Researcher: A tryptophan on a loop, beside a patch of aromatic side chains, marks this site on the target, a DUF1905 domain-containing protein. The binder is a nanobody, numbered sequentially along its chain.

Target: MDRLHYRITAALWLYQGKAAWHFLTLPKAESDEIRFFSRDKRSAWGSLRVTATIGDTTWNTSLFPDSKLGAYVLPVKAEVRRRENIGAGDMVTVALEIAV

Starting nanobody: QVQLQESGGGLVQPGGSLRLSCAASGFDPDYIAMSWVRQAPGEGREWVSSIRIFNGDTYYADSVKGRFTIARDNVKNTLYLLMDSLKSDDTAVYYCARITITDDGESPSWGQGTQVTVSS

Co-folded model of the target and the binder:
């Protein structure tokens, strides 16, 4: 089974809407590679299932394309933020594993 | 918990137009997208269109591209599906859904549905 692996460090940012989503934005180069290799694995709205690890916490989630950024964004749920003591503005390193 | 109520269905002739609405009420803290899905008699549910909440990106099934438009009114917390150039194949119960993320993937919560019938 083919898998892509990435280790990315980015600033955690807050989208201030009803849900107060927190995201990491993947760099464009990694986003382009993921888009190329995952063409047949994406949902109808372009999301892609991933396994993410920050510190000691591993969870399943999805990458979502953002057409304005030209990149994928990774939501980081409140449970992970509490366990790893991270918040908006922090530089966060995430390991991603993606089945393609 | 979120409650979803669709409206705007009805009987229409081929080539006609309808606008479906989906009002959301109640507590709704963590969803990423809203979708329209339809189910024709004797068929499984077919995805029609989605809109991503945080950036407004829209997606359509090939069968409806160019004919249907999804839109959201953030002030009224209402989702719309504008349906033009309707065909008999569009006859179905239309459901709206709220999409959340789980450890097993994306998970919908459904509304009650509204009937669309396209008949000459």
């Amino acid at each position: 089974m083919d898998r892509l692996h990435y280790r990315i460090t980015a600033a955690l940012w807050l989208y201030q809407g009803k849900a107060a989503w927190h995201f990491l934005t993947l760099p464009k180069a990694e986003s382009d590679e993921i888009r190329f290799f995952s063409r047949d694995k994406r949902s109808a709205w372009g999301s892609l299932r991933v396994t993410a690890t920050i510190g000691d916490t591993t969870w399943n989630t999805s990458l979502f394309p953002d057409s304005k950024l030209g990149a994928y964004v990774l939501p980081v749920k409140a449970e992970v933020r509490r366990r790893e003591n991270i918040g908006a503005g922090d530089m966060v390193t995430v390991a991603l594993e993606i089945a393609v | 918990q979120v409650q979803l109520q669709e409206s705007g269905g009805g009987l229409v002739q081929p080539g006609g137009s309808l606008r479906l609405s989906c009002a959301a009420s109640g507590f709704d803290p963590d969803y990423i997208a809203m979708s329209w899905v339809r189910q024709a008699p004797g068929e499984g549910r077919e995805w029609v269109s989605s809109i991503r909440i945080f950036n407004g990106d829209t997606y359509y099934a090939d069968s409806v591209k160019g004919r249907f438009t999804i839109a959201r009114d953030n002030v009224k917390n209402t989702l719309y599906l504008l349906m033009d150039s309707l065909k008999s194949d569009d006859t179905a119960v239309y459901y709206c859904a709220r999409i959340t993320i789980t450890d097993d993937g994306e998970s919908p919560s459904w509304g009650q549905g509204t009937q669309v019938t396209v008949s000459s």

Modeller: Everything said here about structures and binding is computed rather than measured. At the start, binder I32 in CDR1, F54 in CDR2 and I101 in CDR3 cover the target's aromatic patch of Y15, W21, F23 and F64. Binder S50, Y59, I99 and E106 surround the loop tryptophan, target W45.

Researcher: What does the mutant I32Q/D57W do?

Modeller: Computed binding goes down. The replacements put a polar amide where isoleucine meets target W21 and F64, and remove the aspartate that hydrogen-bonds to target S67. Either could matter, but the mutant cannot be placed reliably.

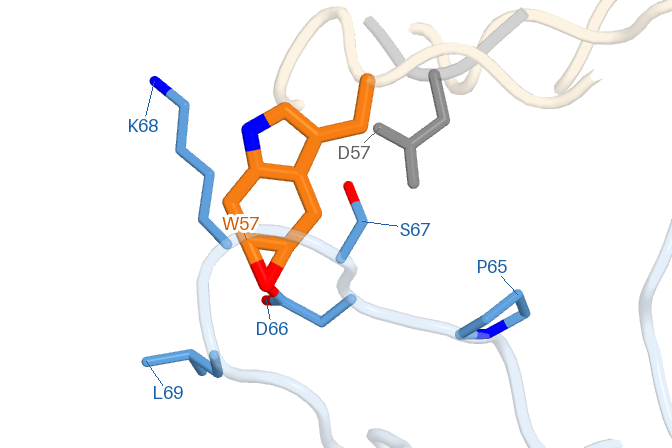
D57W near target D66 and S67, with the old side chain gray, the new one orange and target residues blue. The close-ups each come from a single predicted structure, whose polar contacts are dashed; a bond that most other predictions lack is treated as absent in the text.

Researcher: And D103A/G105P?

Modeller: It ranks worse than the start. Alanine cannot keep the salt bridge to target K77, and proline may distort a loop whose backbone bonds to target R49 and N60. The new contacts are uncertain.

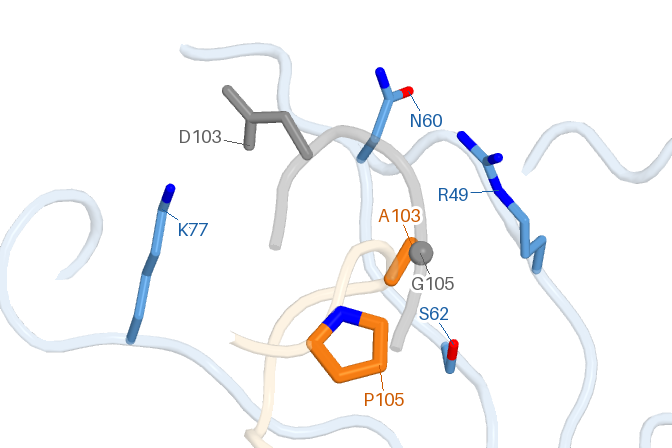
D103A/G105P laid onto the earlier design's pose, near target R49, N60 and K77.

Researcher: What about I32V/F54W/D57M?

Modeller: It is predicted to be damaging. No dependable pose emerges, but the replacements resize side chains on the aromatic patch and remove the carboxylate facing target S67.

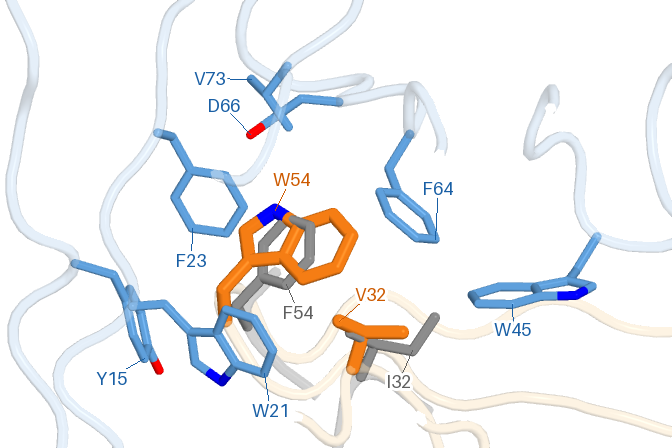
F54W and I32V among target Y15, W21, F23 and F64.

Researcher: How does D57A/Y59W/E106M fare?

Modeller: It is computed to be unfavorable. The old acidic side chains hydrogen-bond to target S67, S47 and S62, which alanine and methionine are ill suited to do. How this mutant sits is unclear.

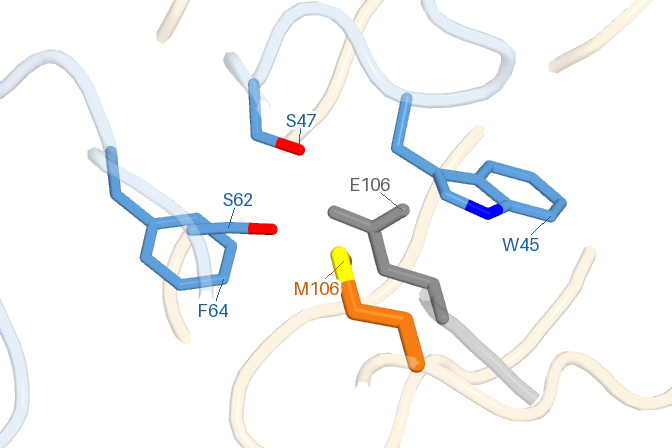
E106M near target W45, S47 and S62.

Researcher: What happens with D30G/R52L?

Modeller: Computed binding goes up sharply, making this the best design so far. Leucine gives up arginine's hydrogen bond to the target P65 backbone and lies against target W45 and F64, whose rings plausibly prefer an uncharged neighbor. Binder position 30 stays peripheral, while binder I32 and I53 gain contacts with target F23 and Y15, respectively. Neither replacement is tested alone.

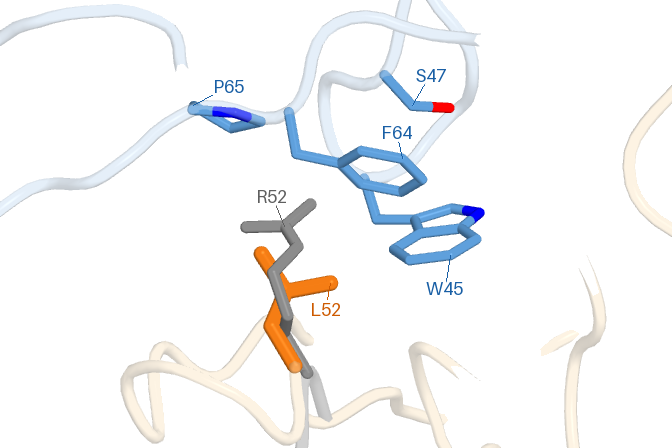
R52L beside target W45, F64 and P65.

Researcher: On that background, what of P29F/G30D/L52Y?

Modeller: It ranks better and becomes the best design so far. Proline only grazes the target, whereas phenylalanine rests on target K18 and A19. Tyrosine keeps leucine's contacts, reaches target P65 and hydrogen-bonds to the target W45 backbone. The restored aspartate hardly touches anything, so either ring, or both, may explain the gain.

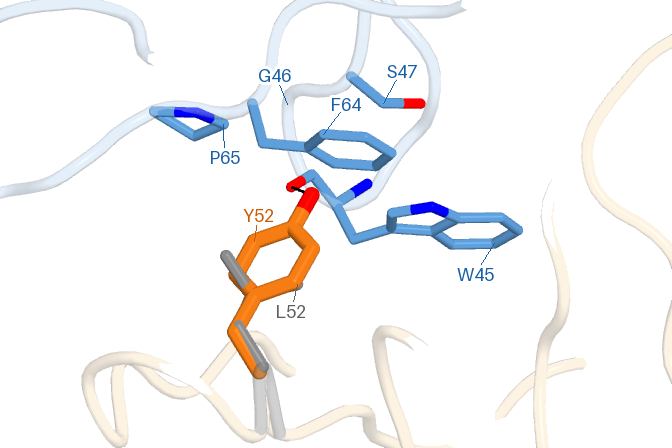
L52Y beside target W45, F64 and P65.

Researcher: And F29D/Y52N/D104R?

Modeller: It ranks far worse. The small polar replacements at binder 29 and 52 barely reach the surfaces the rings cover, and the bond to target W45 disappears. Binder 104 remains at the fringe of target R49.

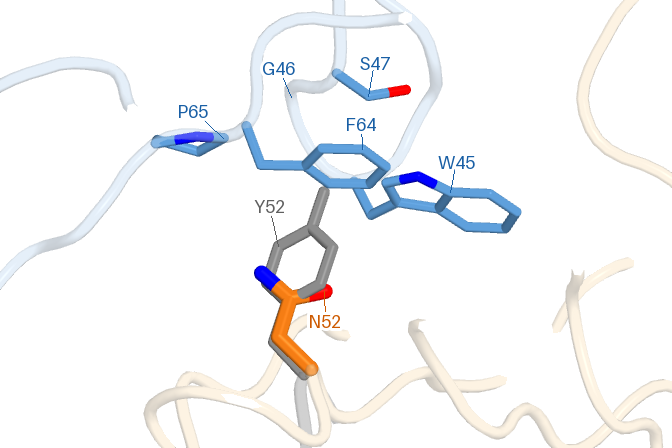
Y52N near target W45, F64 and P65.

Researcher: What does F29D/Y52L/E106P do?

Modeller: Computed binding drops steeply. Aspartate retains target A19 but loses K18, and leucine here only brushes target F64 and P65. Proline removes the hydrogen bond to target S62, and CDR3 loses its backbone bonds to target R49.

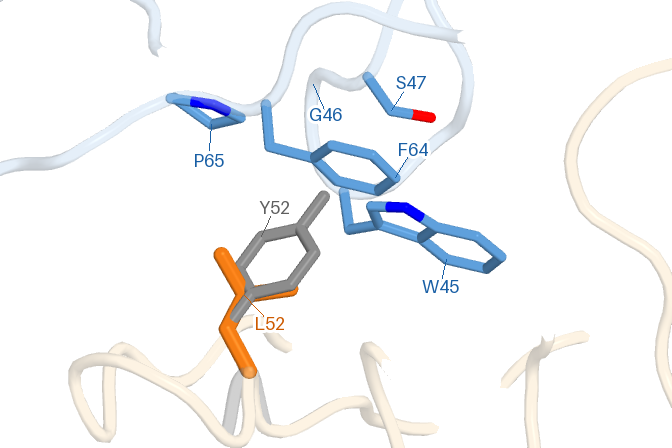
Y52L near target W45, F64 and P65.

Researcher: How about I101L/E106P?

Modeller: It is predicted to be damaging. Leucine touches target W21, F64 and P75 just as isoleucine does. Proline trades the bond to target S62 for contact with target W45, and the backbone bonding to target R49 shifts, perhaps reflecting a less suitable loop shape.

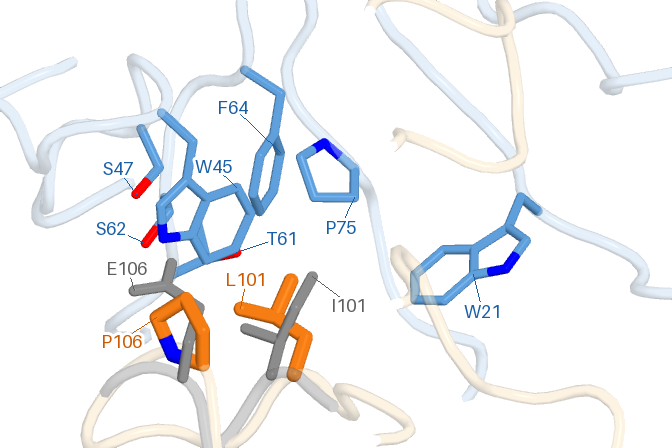
I101L/E106P among target W21, W45, S62 and F64.

Researcher: And D104Y/E106D?

Modeller: This mutant ranks worse. Tyrosine's backbone bonds to target R49 in place of binder T102 and D103. Aspartate keeps the bond to target S62 and adds others to W45 and S47, while binder Y59 leaves target W45. These mixed changes do not clearly explain the decline.

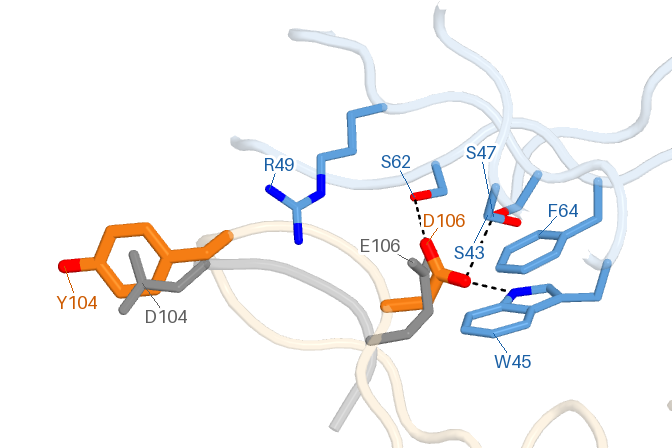
E106D and D104Y near target W45, S47, R49 and S62.

Researcher: What comes of Y52W/N55E/D57S?

Modeller: It is computed to be strongly unfavorable. Tryptophan covers the same residues as tyrosine but lacks its bond to target W45. Glutamate exchanges a bond to the target P65 backbone for a salt bridge with target K68, and serine holds only the side chain of target S67. Lost bonds to the target's backbone may outweigh the new charge pairing, and binder F29 also loses its contacts.

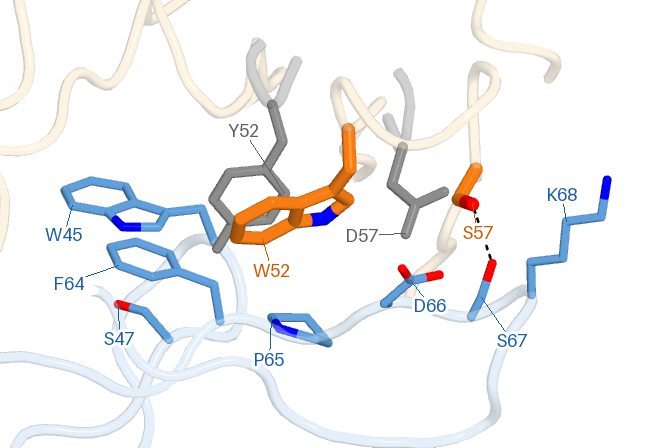
Y52W and D57S near target W45, F64, P65 and S67.

Researcher: What about F54W/N55G/T102D?

Modeller: Computed binding goes down. Tryptophan keeps phenylalanine's contacts and aspartate gains a salt bridge to target K77. However, glycine abandons target P65 and D66, and CDR3's backbone releases target R49, which may cost more.

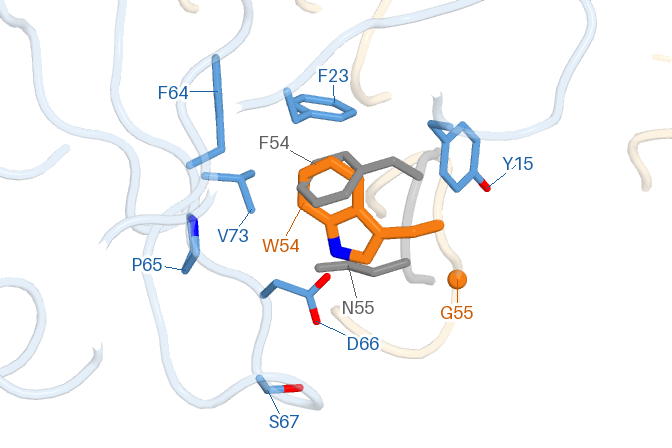
F54W and N55G among target Y15, F23, P65 and D66.

Researcher: And F29L/Y52S?

Modeller: It is predicted to be very damaging. Leucine retains target K18 but not A19, and serine seems too short to reach target W45, F64 and P65. Binder I101 also slips off target W21 and P75.

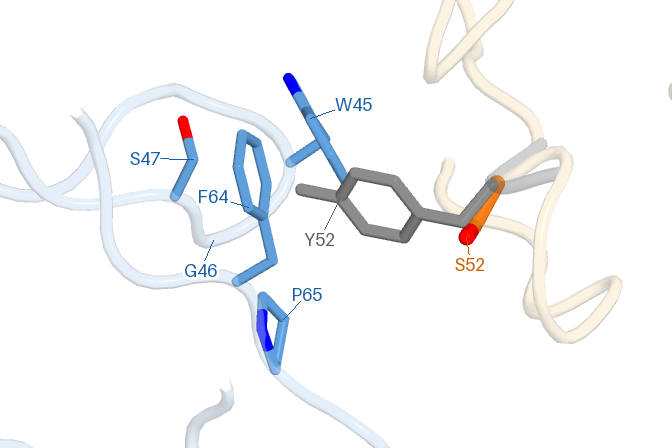
Y52S near target W45, F64 and P65.

Researcher: How does D57L/D104Q compare?

Modeller: It ranks far below the best design so far. Leucine removes a negative charge near target D66 and touches K68, but forfeits the hydrogen bonds to target S67, which may be worth more than the relief from repulsion. Binder 104 stays marginal, while binder Y52 and Y59 no longer rest against target W45.

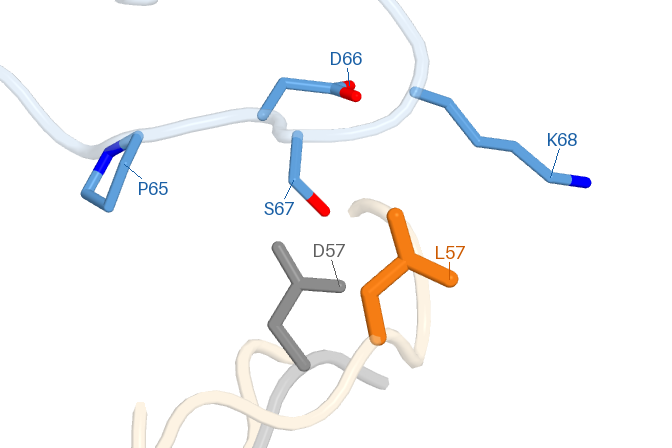
D57L beside target D66, S67 and K68.

Researcher: What does I53W/D57N/D104E do?

Modeller: Computed binding falls sharply. Binder 53 loses its backbone bond to target Y15. Asparagine still bonds to the side chain of target S67, but swaps that residue's backbone for P65's. Glutamate, like aspartate, only skims target R49.

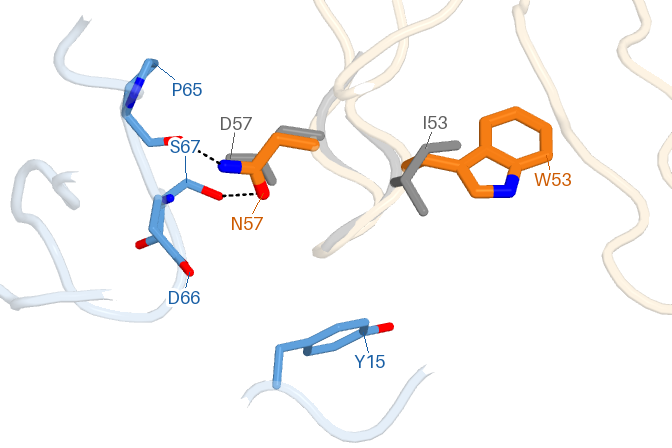
D57N and I53W near target Y15, P65 and S67.

Researcher: And F54I/D104Y?

Modeller: The pair is computed to be highly unfavorable. Isoleucine keeps target Y15 and F23 but misses F64 and V73, suggesting that it underfills the patch. Tyrosine adds little contact, and CDR3's backbone bonds to target R49 vanish.

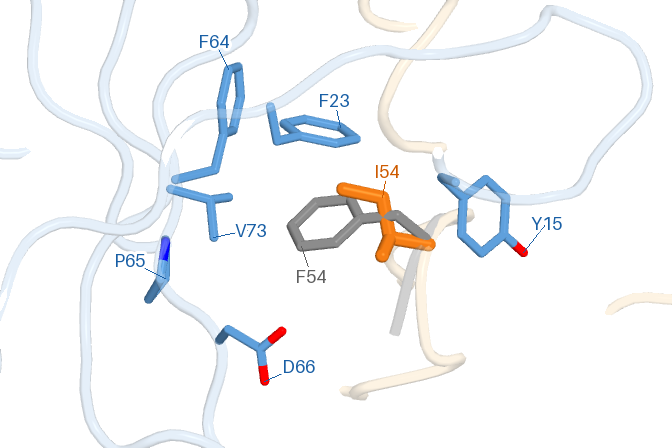
F54I among target Y15, F23, F64 and V73.

Researcher: What about D30M/I53T/N55K?

Modeller: It ranks much worse. In the best design so far, binder I53 bonds through its backbone to target Y15, and binder N55 bonds to target P65. The replacements may disturb both, but there is no trustworthy pose to confirm it.

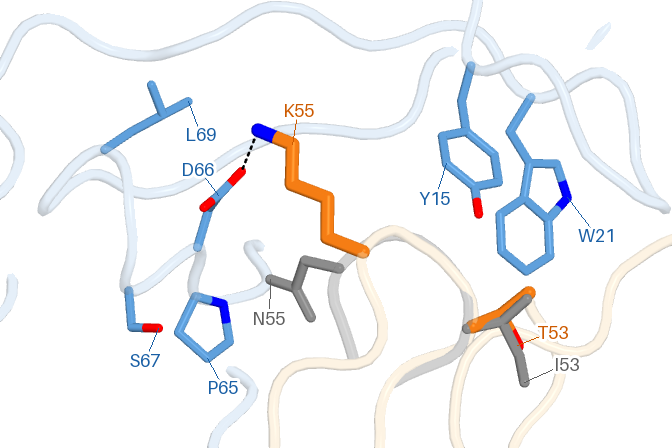
N55K and I53T near target Y15, P65 and D66.

Researcher: How does D30G/I53V fare?

Modeller: It is predicted to be tolerated, ranking about the same, and is not carried forward. Valine, branched like isoleucine, preserves the backbone bond to target Y15. Binder 30 only brushes target A19 and W21 either way.

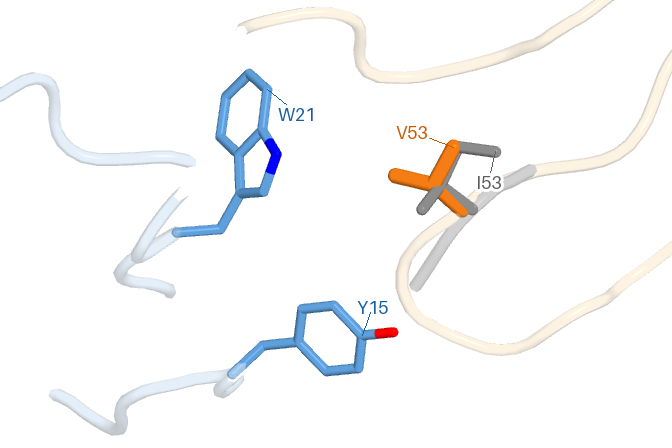
I53V near target Y15 and W21.

Researcher: And Y31S/D57N/Y59N?

Modeller: Computed binding goes down a long way. Binder 31 loses its backbone bond to target W21, binder 57 its bonds to target S67, and binder 59 its contact with target W45. Their shares of the loss cannot be separated.

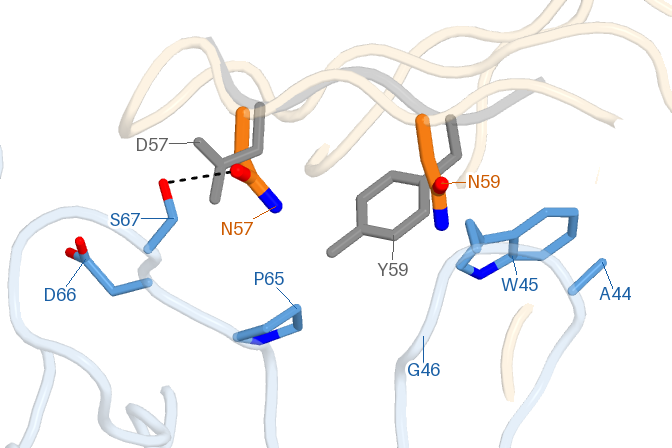
D57N and Y59N near target W45, P65 and S67.

Researcher: Which design ranks best overall?

Modeller: The one carrying P29F/R52Y relative to the start. It ranks far better than the starting nanobody, and its interface is predicted with moderate confidence.

Its sequence: QVQLQESGGGLVQPGGSLRLSCAASGFDFDYIAMSWVRQAPGEGREWVSSIYIFNGDTYYADSVKGRFTIARDNVKNTLYLLMDSLKSDDTAVYYCARITITDDGESPSWGQGTQVTVSS

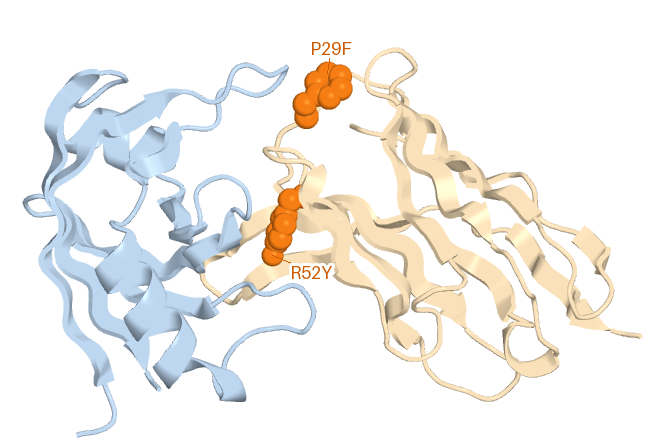
The whole final complex, with the target pale blue, the binder pale orange and the P29F/R52Y side chains as orange spheres.

Researcher: What does this target want from a binder?

Modeller: The predictions favor a hydrophobic center edged with hydrogen bonds, though every mutant combines replacements, so individual preferences are inferred. Binder 52 appears best as tyrosine, which both covers target W45, F64 and P65 and bonds to the W45 backbone. Phenylalanine suits binder 29, against target K18 and A19, and binder 54, across target Y15, F23, F64 and V73. Binder I32 and I101 supply aliphatic contact with target W21 and F64, while binder W47 and Y59 flank target W45.

At the rim, the predictions favor keeping binder N55 for target P65, D57 for target S67, D103 for target K77 and E106 for target S62, along with backbone bonds to target Y15, W21 and R49. Glycine at binder 30 and valine at 53 appear acceptable together. The predictions argue against small polar residues in place of the contacting rings, proline in CDR3, and extra bulk that sacrifices an existing hydrogen bond.